Target, transcription elongation factor GreA/GreB C-terminal domain-containing protein from Caulobacteraceae (possibly one domain of it): MFTRPPVYALADDVPKLQVLAQRSERDAPGAVLFAEEFDRLCVLSHGGKDPFVRPGSWLTYRDLRTKEERRVRLSHPGDGDQGADDVSMLSPLGAALIGLMEDAIFRWSEADGRLRAIKVVSIET
Starting binder, a nanobody of 116 residues: QVQLVESGGGLVQPRGSLRLSCAASGFTFSNYLMSWYRQAPGKEREMVSTINPSGSTTNYSDSVKGRFTISRDNAKNTVYLHMNSLKPEDTAVYYCNALGLDNSPWGQGTQVTVSS

Predicted starting complex, target first:
């Protein structure tokens, strides 16, 4: 049985995350996962030396099944340009990434029963 | 309309214990992260502890870790801070707050004084 890694948030980011956890658009494909991860957040008053994925973070993750790495930006739904590298916090991938530290591995099941696993390779500061 | 009312403070000897309560109204309490802050004279308000909406995940500042316990009762719209092994440096006014609630007011707080 595998447990999810710790997830973190700065207190200053909590208002934005709270809105997403409560939106009527909870039918978005990652909304259930996002609400689960929001409920797991360890809230910090200020950052330490180790980075974690925040709203607006640029990061590189590795898909552990395909071994492909992608550089992406974790974005608020509806913010700015929805470029090819933007990953919405309410997508399954975005919900999996929020609050993870570097080297964290997150596993989840998609609606069709497929297992996904990703690793956070690096977070840009 | 949003109200947060802290209670349970008092004068206590070092190594003593207190339980603080914060009664909340005017919002859907069970949806919000709740926190305790404290402010000593001449210092800025600092976060002491947080608790997630379900009550399953808590966090503590280094200065209180192992001594304080945060909990909540969503049926009573109340968050608690159980303080053990109190030290003079814990002397402060204690406040609760609903993280993520726009324009969340601060209550009057409850005074905790730890003396010899």
């Amino acid at each position: 049985m595998f447990t999810r890694p710790p997830v973190y948030a700065l207190a200053d980011d909590v208002p934005k995350l709270q809105v997403l956890a409560q939106r009527s658009e909870r039918d978005a494909p990652g909304a259930v996962l996002f609400a689960e991860e929001f409920d797991r957040l360890c809230v910090l008053s200020h950052g330490g030396k180790d980075p974690f994925v925040r709203p607006g973070s640029w990061l590189t993750y590795r898909d552990l099944r395909t071994k492909e790495e992608r550089r992406v930006r974790l974005s608020h739904p509806g913010d700015g340009d929805q470029g090819a590298d933007d990953v919405s916090m309410l997508s399954p991938l975005g919900a999996a990434l929020i609050g993870l530290m570097e080297d964290a591995i997150f596993r989840w099941s998609e609606a069709d029963g497929r297992l996904r696993a990703i690793k956070v390779v690096s977070i840009e500061t | 309309q949003v109200q947060l009312v802290e209670s349970g403070g008092g004068l206590v000897q070092p190594r003593g214990s207190l339980r603080l309560s914060c009664a909340a109204s005017g919002f859907t309490f069970s949806n919000y992260l709740m926190s305790w802050y404290r402010q000593a004279p001449g210092k800025e308000r600092e976060m002491v502890s947080t608790i997630n909406p379900s009550g399953s995940t808590t966090n503590y500042s280094d200065s209180v870790k192992g001594r304080f316990t945060i909990s909540r009762d969503n049926a009573k719209n109340t968050v608690y801070l159980h303080m053990n092994s109190l030290k003079p440096e814990d002397t402060a006014v204690y406040y609760c707050n609903a993280l993520g609630l726009d324009n969340s007011p601060w209550g009057q707080g409850t005074q905790v004084t730890v003396s010899s």

Where does this nanobody sit? On the target, the predicted site combines helical residues (A11, V14, Q18, F38, D39, R40), the strand residues C42 and V43, and S45 in a loop. It is a mixed surface: greasy around V14, F38 and V43, polar at Q18, charged at D39 and R40.

The binder meets it mostly with its first two CDR loops. In CDR1, the backbone of N31 hydrogen-bonds to Q18, Y32 rests on Q18, and L33 reaches V14, F38 and V43. In CDR2, T50 touches V43, P53 touches F38, T57 touches R40, and N52 and S54 both hydrogen-bond to D39. N59 contacts C42 and hydrogen-bonds to the backbone of V43. From the framework, M47 covers A11 and S45.

Residues are numbered sequentially along each chain. The interfaces and the changes in binding are all a model's computations; nothing here is measured. Each design alters the template, meaning the best predicted design so far.

## L33P

L33, in CDR1, sits against the target's V14, F38 and V43, a nonpolar patch. Proline is nonpolar too. Should L33P be avoided?

Yes, predicted binding drops sharply, and the template stays as it is. The model finds no reliable placement for P33. Proline's small, rigid ring probably cannot replace leucine's reach into the patch, so being nonpolar is not enough.

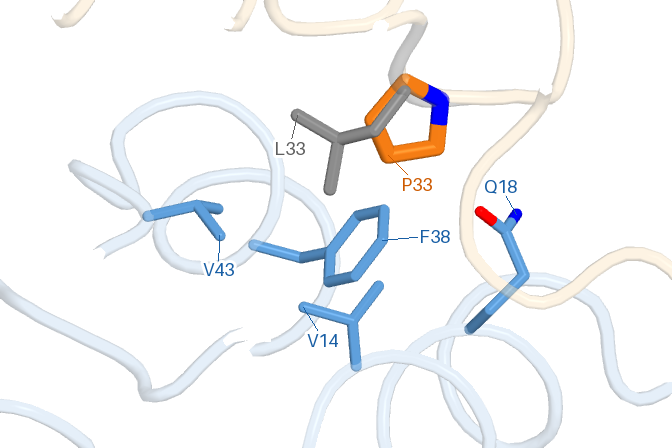
L33P laid onto the template's pose, near target residues V14, Q18, F38 and V43, with the old side chain gray, the new one orange and the target blue. Here and below, any dashes link polar atoms that lie close in one sampled model; some don't hold up in repeat predictions, and the text doesn't count them.

## S54Y

S54, in CDR2, hydrogen-bonds to the target's D39 twice over, through its backbone and through its side chain. Tyrosine also carries a hydroxyl. Would S54Y be considered an affinity-maturing change?

No, the model expects it to erode affinity badly, and L33 and S54 both remain in the template. Y54 gets no dependable pose. Since tyrosine keeps a hydroxyl, the likelier problem is its size.

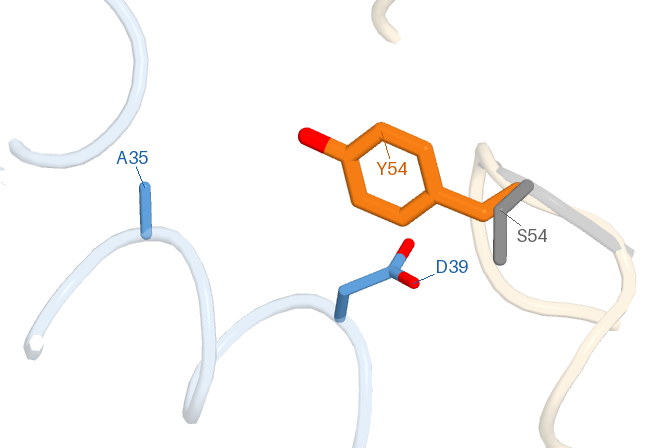
S54Y laid onto the template's pose, near target residues A35 and D39.

## N52K

N52, also in CDR2, uses its side chain to hydrogen-bond to D39, both to that residue's backbone and to its side chain. Lysine is positive and D39 is negative. Is this binder improved by N52K?

It appears not; predicted binding worsens greatly, and N52 stays. The model cannot place K52 with confidence. Opposite charge does not rescue the design, perhaps because the long lysine is a poor stand-in for compact asparagine.

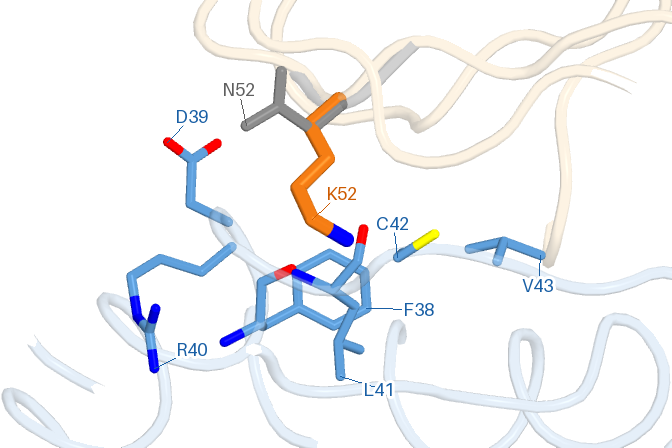
N52K laid onto the template's pose, near target residues F38, D39, R40, L41, C42 and V43.

## N31G

N31, in CDR1, hydrogen-bonds to the target's Q18, but only through its backbone. Glycine removes the side chain altogether. Should N31G be avoided?

No, it boosts predicted binding, and G31 enters the template. The backbone bond to Q18 survives, which suggests that asparagine's side chain was not needed for it. Elsewhere, the binder's T57 now touches C42 and L99, in CDR3, touches A11. These contacts may help, but they do not fully explain the gain.

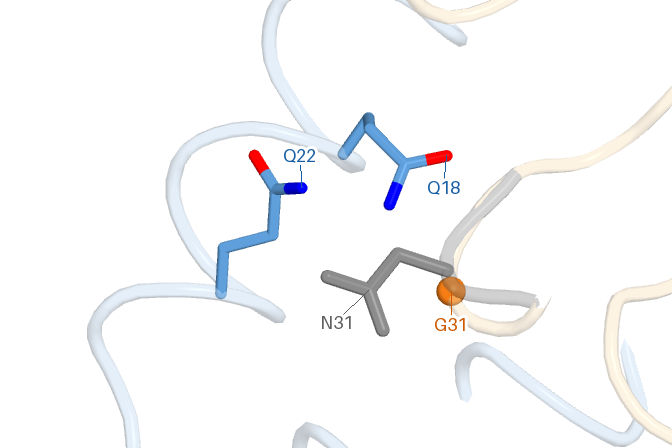
N31G, near target residues Q18 and Q22.

## Y32F + T57V

Two substitutions arrive together. In the current template, Y32 touches the target's Q18 and Q22 and hydrogen-bonds to Q22, while T57 touches C42. Both substitutions remove a hydroxyl. Would Y32F + T57V be considered an affinity-maturing change?

Yes, the pair is predicted to mature affinity, and both join the template. F32 keeps Q18 but loses Q22; V57 touches both R40 and C42. L99 lets go of A11. Valine's nonpolar side chain may suit C42, but this design alone cannot divide the credit.

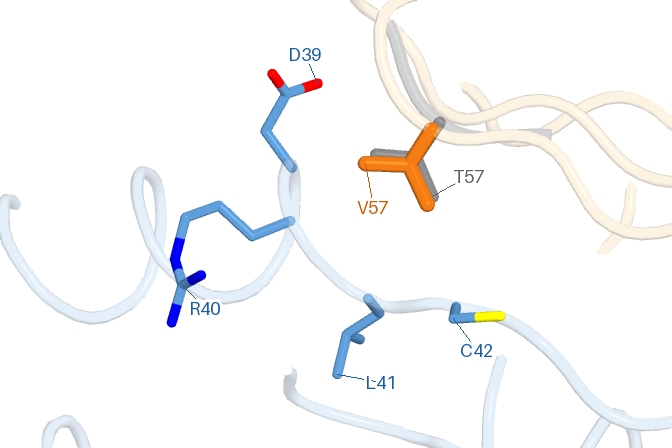
T57V, near target residues D39, R40, L41 and C42.

## G31T

G31 offers the target only its backbone bond to Q18. Threonine would add a small polar side chain. Is this binder improved by G31T?

It appears not; essentially nothing changes in the prediction, and G31 stays. T31 keeps the backbone bond and adds a side-chain hydrogen bond to Q22. An extra hydrogen bond is not always a gain: the polar groups probably give up bonds to water to make it.

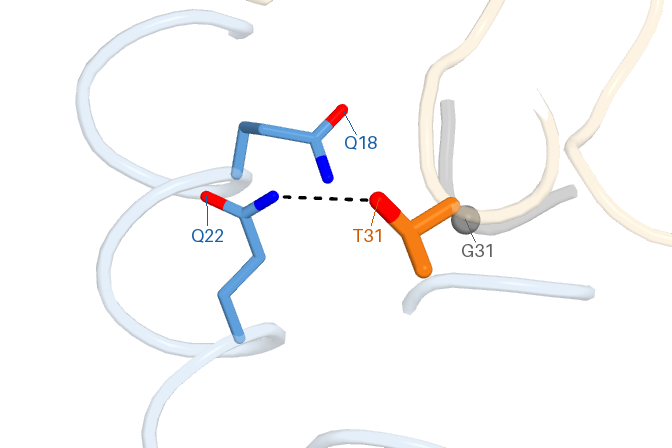
G31T, near target residues Q18 and Q22.

## G31N + V57T

This design returns two positions to their starting residues. G31 has its backbone bond to Q18, and V57 touches R40 and C42. Should G31N + V57T be avoided?

Yes, predicted binding drops steeply, and the template keeps G31 and V57. N31 still makes the backbone bond, but T57 holds only R40 and loses C42. Threonine's greater polarity may suit that spot less well, though the two substitutions' shares cannot be separated.

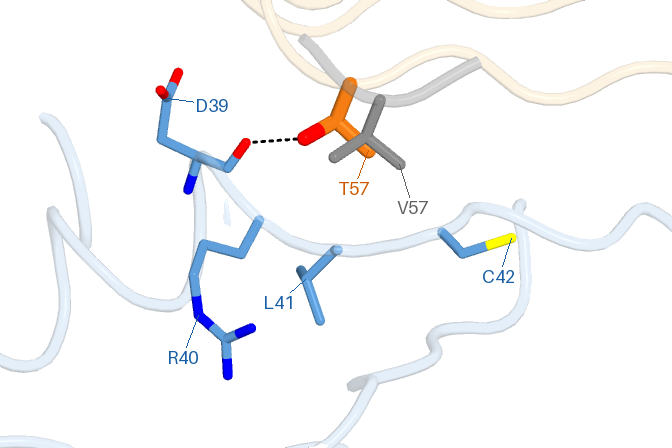
V57T, near target residues D39, R40, L41 and C42.

## T50D + P53G

Both positions are in CDR2. T50 touches the target's V43, and P53 touches D39. Aspartate brings a negative charge, while glycine takes a side chain away. Would T50D + P53G be considered an affinity-maturing change?

No, the pair is predicted to erode affinity severely, and neither is kept. Neither new residue has a trustworthy pose. A charge facing nonpolar V43 is a plausible culprit, but P53G could also contribute.

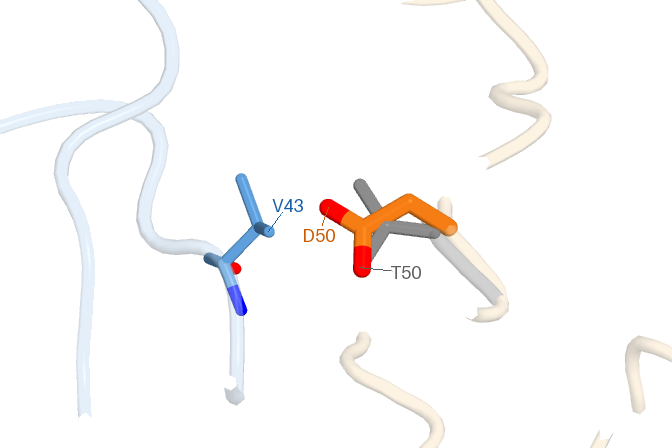
T50D laid onto the template's pose, near target residue V43.

## D102E

D102, in CDR3, has no steady contact with the target. Glutamate keeps the charge and is slightly longer. Is this binder improved by D102E?

It appears not; predicted binding hardly moves, and D102 stays. E102 just grazes P15. So light a touch, with the charge unchanged, gives little reason to expect a difference.

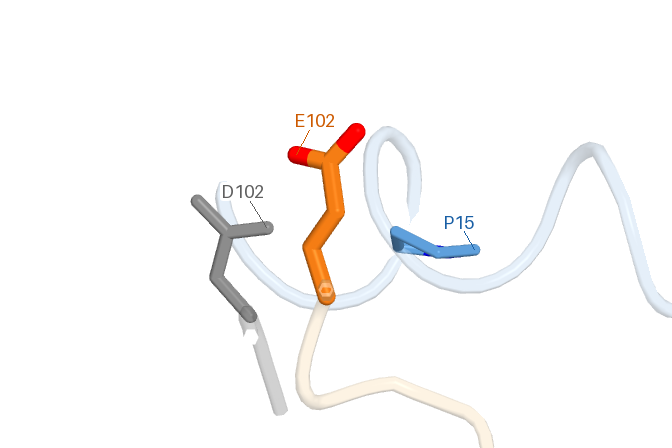
D102E, near target residue P15.

## F32Y

F32 touches the target's Q18. Tyrosine would restore the hydroxyl removed earlier, this time with V57 left in place. Should F32Y be avoided?

Not necessarily; it is predicted to be neutral, and the template keeps F32. Y32 regains Q22, hydrogen bond included, without a predicted benefit. The aromatic ring, common to both residues, may be what matters here. The result also suggests that T57V accounts for most of the gain when the two changed together.

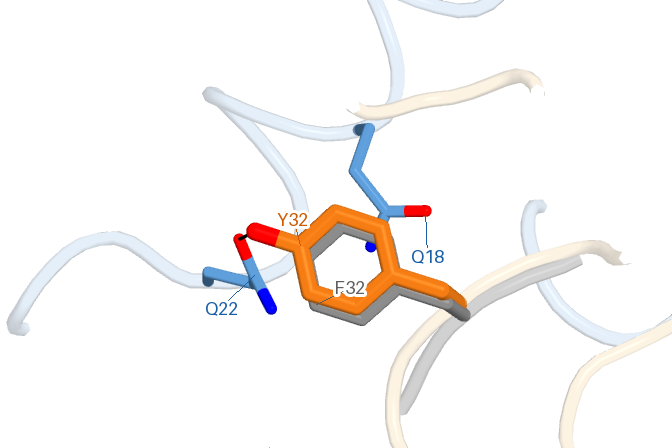
F32Y, near target residues Q18 and Q22.

## L33F

L33 still rests on V14, F38 and V43. Phenylalanine is larger, aromatic and just as free of charge. Would L33F be considered an affinity-maturing change?

Yes, it is predicted to mature affinity, and F33 enters the template. The new ring keeps F38 and V43, and trades V14 for L41. Its larger nonpolar surface probably suits this greasy patch.

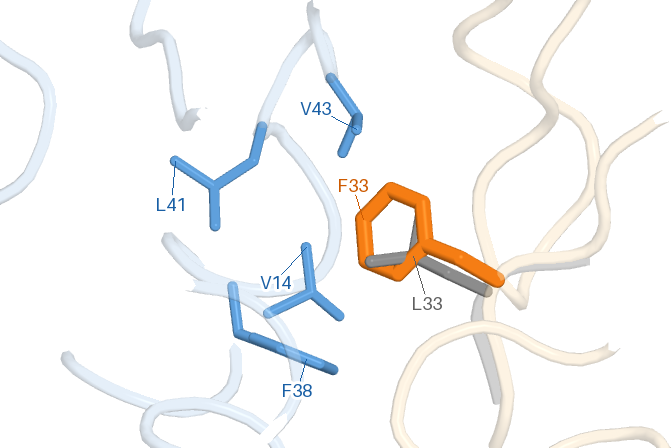
L33F, near target residues V14, F38, L41 and V43.

## D102E, with F33 in place

The same substitution returns on the new template, where D102 again has no steady target contact. Is this binder improved by D102E now?

It appears not; the prediction stays level, and D102 remains. E102 finds no steady contact either. L99 gains a touch on V43, but that brings no clear predicted benefit.

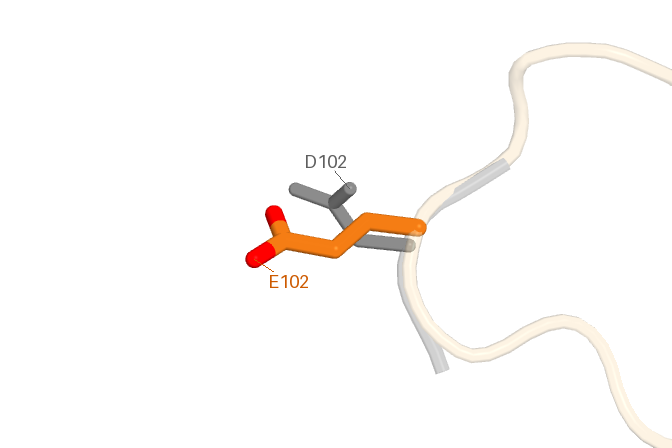
D102E on the template carrying F33, with no target residue close enough to be drawn.

## V57Y

V57 touches the target's R40 and C42. Tyrosine offers a much larger surface and a hydroxyl. Should V57Y be avoided?

Yes, predicted binding drops heavily, and V57 stays. Y57 keeps R40 but loses C42, and the binder's T50 loses its contact with V43. Tyrosine is probably too bulky for a place that valine fills well.

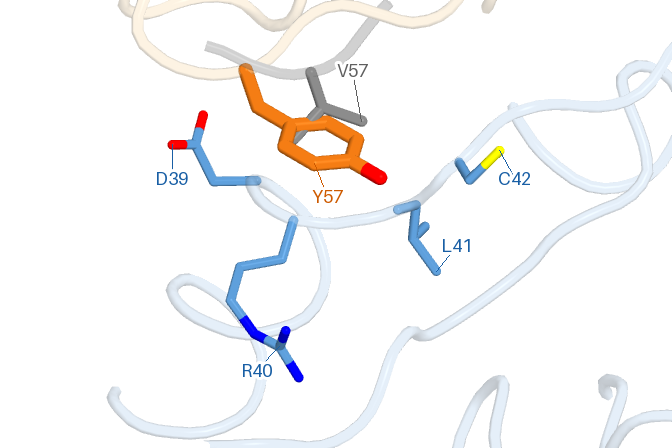
V57Y, near target residues D39, R40, L41 and C42.

## T50L

T50 touches V43 and now also hydrogen-bonds, through its side chain, to V43's backbone. Leucine is greasier, and V43 is nonpolar. Would T50L be considered an affinity-maturing change?

No, it is predicted to erode affinity strongly, and T50 stays. L50 still touches V43, but it has no polar group to make the hydrogen bond. Around it, M47 loses S45, while V57 and N59 both lose C42. Matching grease with grease evidently does not make up for this in the model.

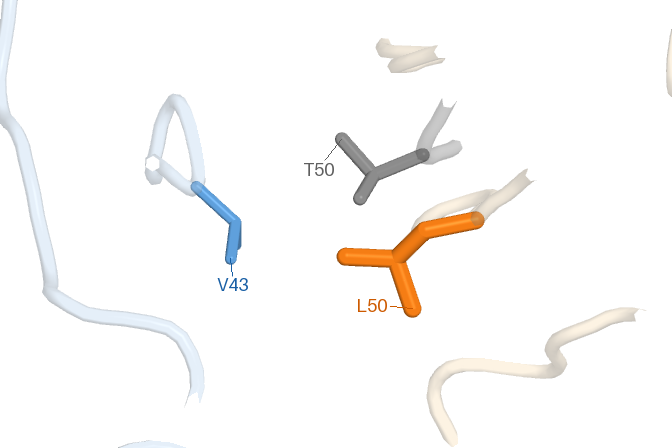
T50L, near target residue V43.

## F33W

F33 rests on F38, L41 and V43. If a larger ring helped here once, might a still larger one help again? Is this binder improved by F33W?

It appears not; predicted binding worsens markedly, and F33 stays. The model has no confident position for W33. Tryptophan's extra bulk probably exceeds what the patch can take.

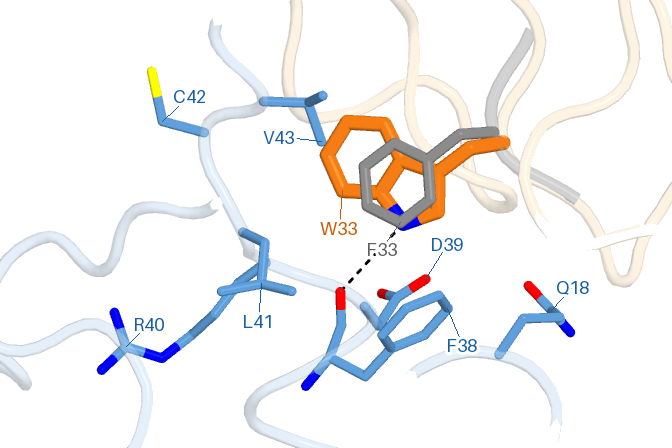
F33W laid onto the template's pose, near target residues Q18, F38, D39, R40, L41, C42 and V43.

## V57A + L99I

V57 touches R40 and C42, and L99, in CDR3, touches V14. Alanine shortens the first side chain; isoleucine reshapes the second at the same size. Should V57A + L99I be avoided?

Yes, predicted binding falls far, and the template keeps V57 and L99. A57 merely brushes D39, whereas I99 holds V14 and adds V43. The contacts point towards alanine being too small, but the pair was never split.

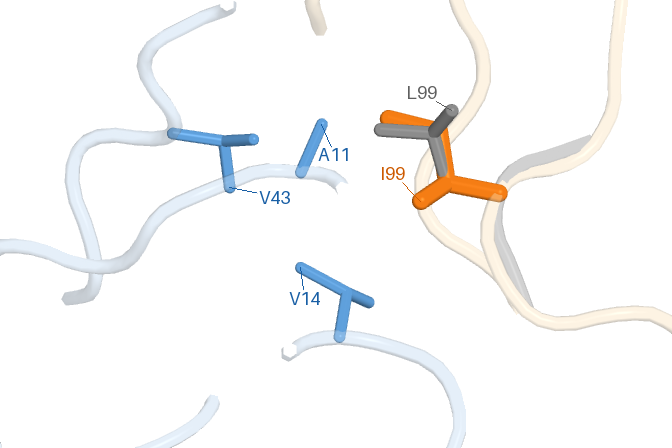
L99I, near target residues A11, V14 and V43.

## What this target wants

The best predicted design carries N31G, Y32F, L33F and T57V, and is predicted to bind far better than the start: QVQLVESGGGLVQPRGSLRLSCAASGFTFSGFFMSWYRQAPGKEREMVSTINPSGSVTNYSDSVKGRFTISRDNAKNTVYLHMNSLKPEDTAVYYCNALGLDNSPWGQGTQVTVSS

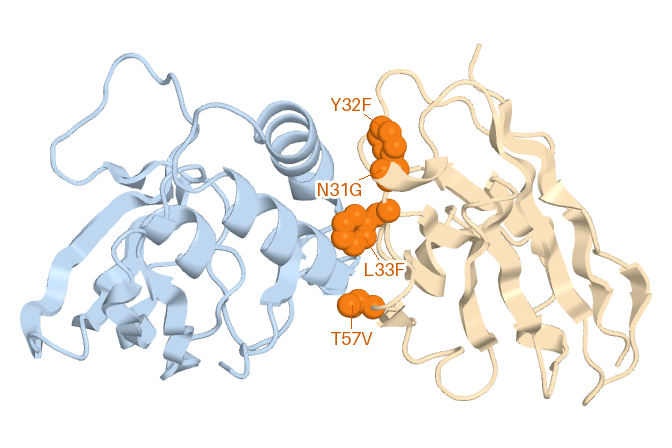
The whole final complex, with the target pale blue, the binder pale orange and the side chains that differ from the start shown as orange spheres.

What do the predictions favor? At 33, a nonpolar side chain of the right size for F38, L41 and V43: phenylalanine does better than leucine, while proline and tryptophan do much worse. At 57, valine, which touches R40 and C42. Tyrosine fails there alone; threonine and alanine fail only in pairs, so the case against them is less certain.

At 50, threonine, which both touches V43 and hydrogen-bonds to its backbone. Leucine loses that bond, and aspartate, tested only alongside P53G, looks unpromising. Facing D39, compact polar residues serve best: N52 and S54, rather than lysine or tyrosine.

Position 31 works mainly through its backbone bond to Q18. Glycine improves on the original asparagine, and threonine matches glycine. At 32, phenylalanine and tyrosine are equivalent, so a hydrogen bond to Q22 seems to be worth little at either position. D102 can become glutamate without a clear effect.

M47 and N59 also make contacts, but neither was varied, and L99 changed only in company. The sensible course is to leave these three alone until each is tested singly.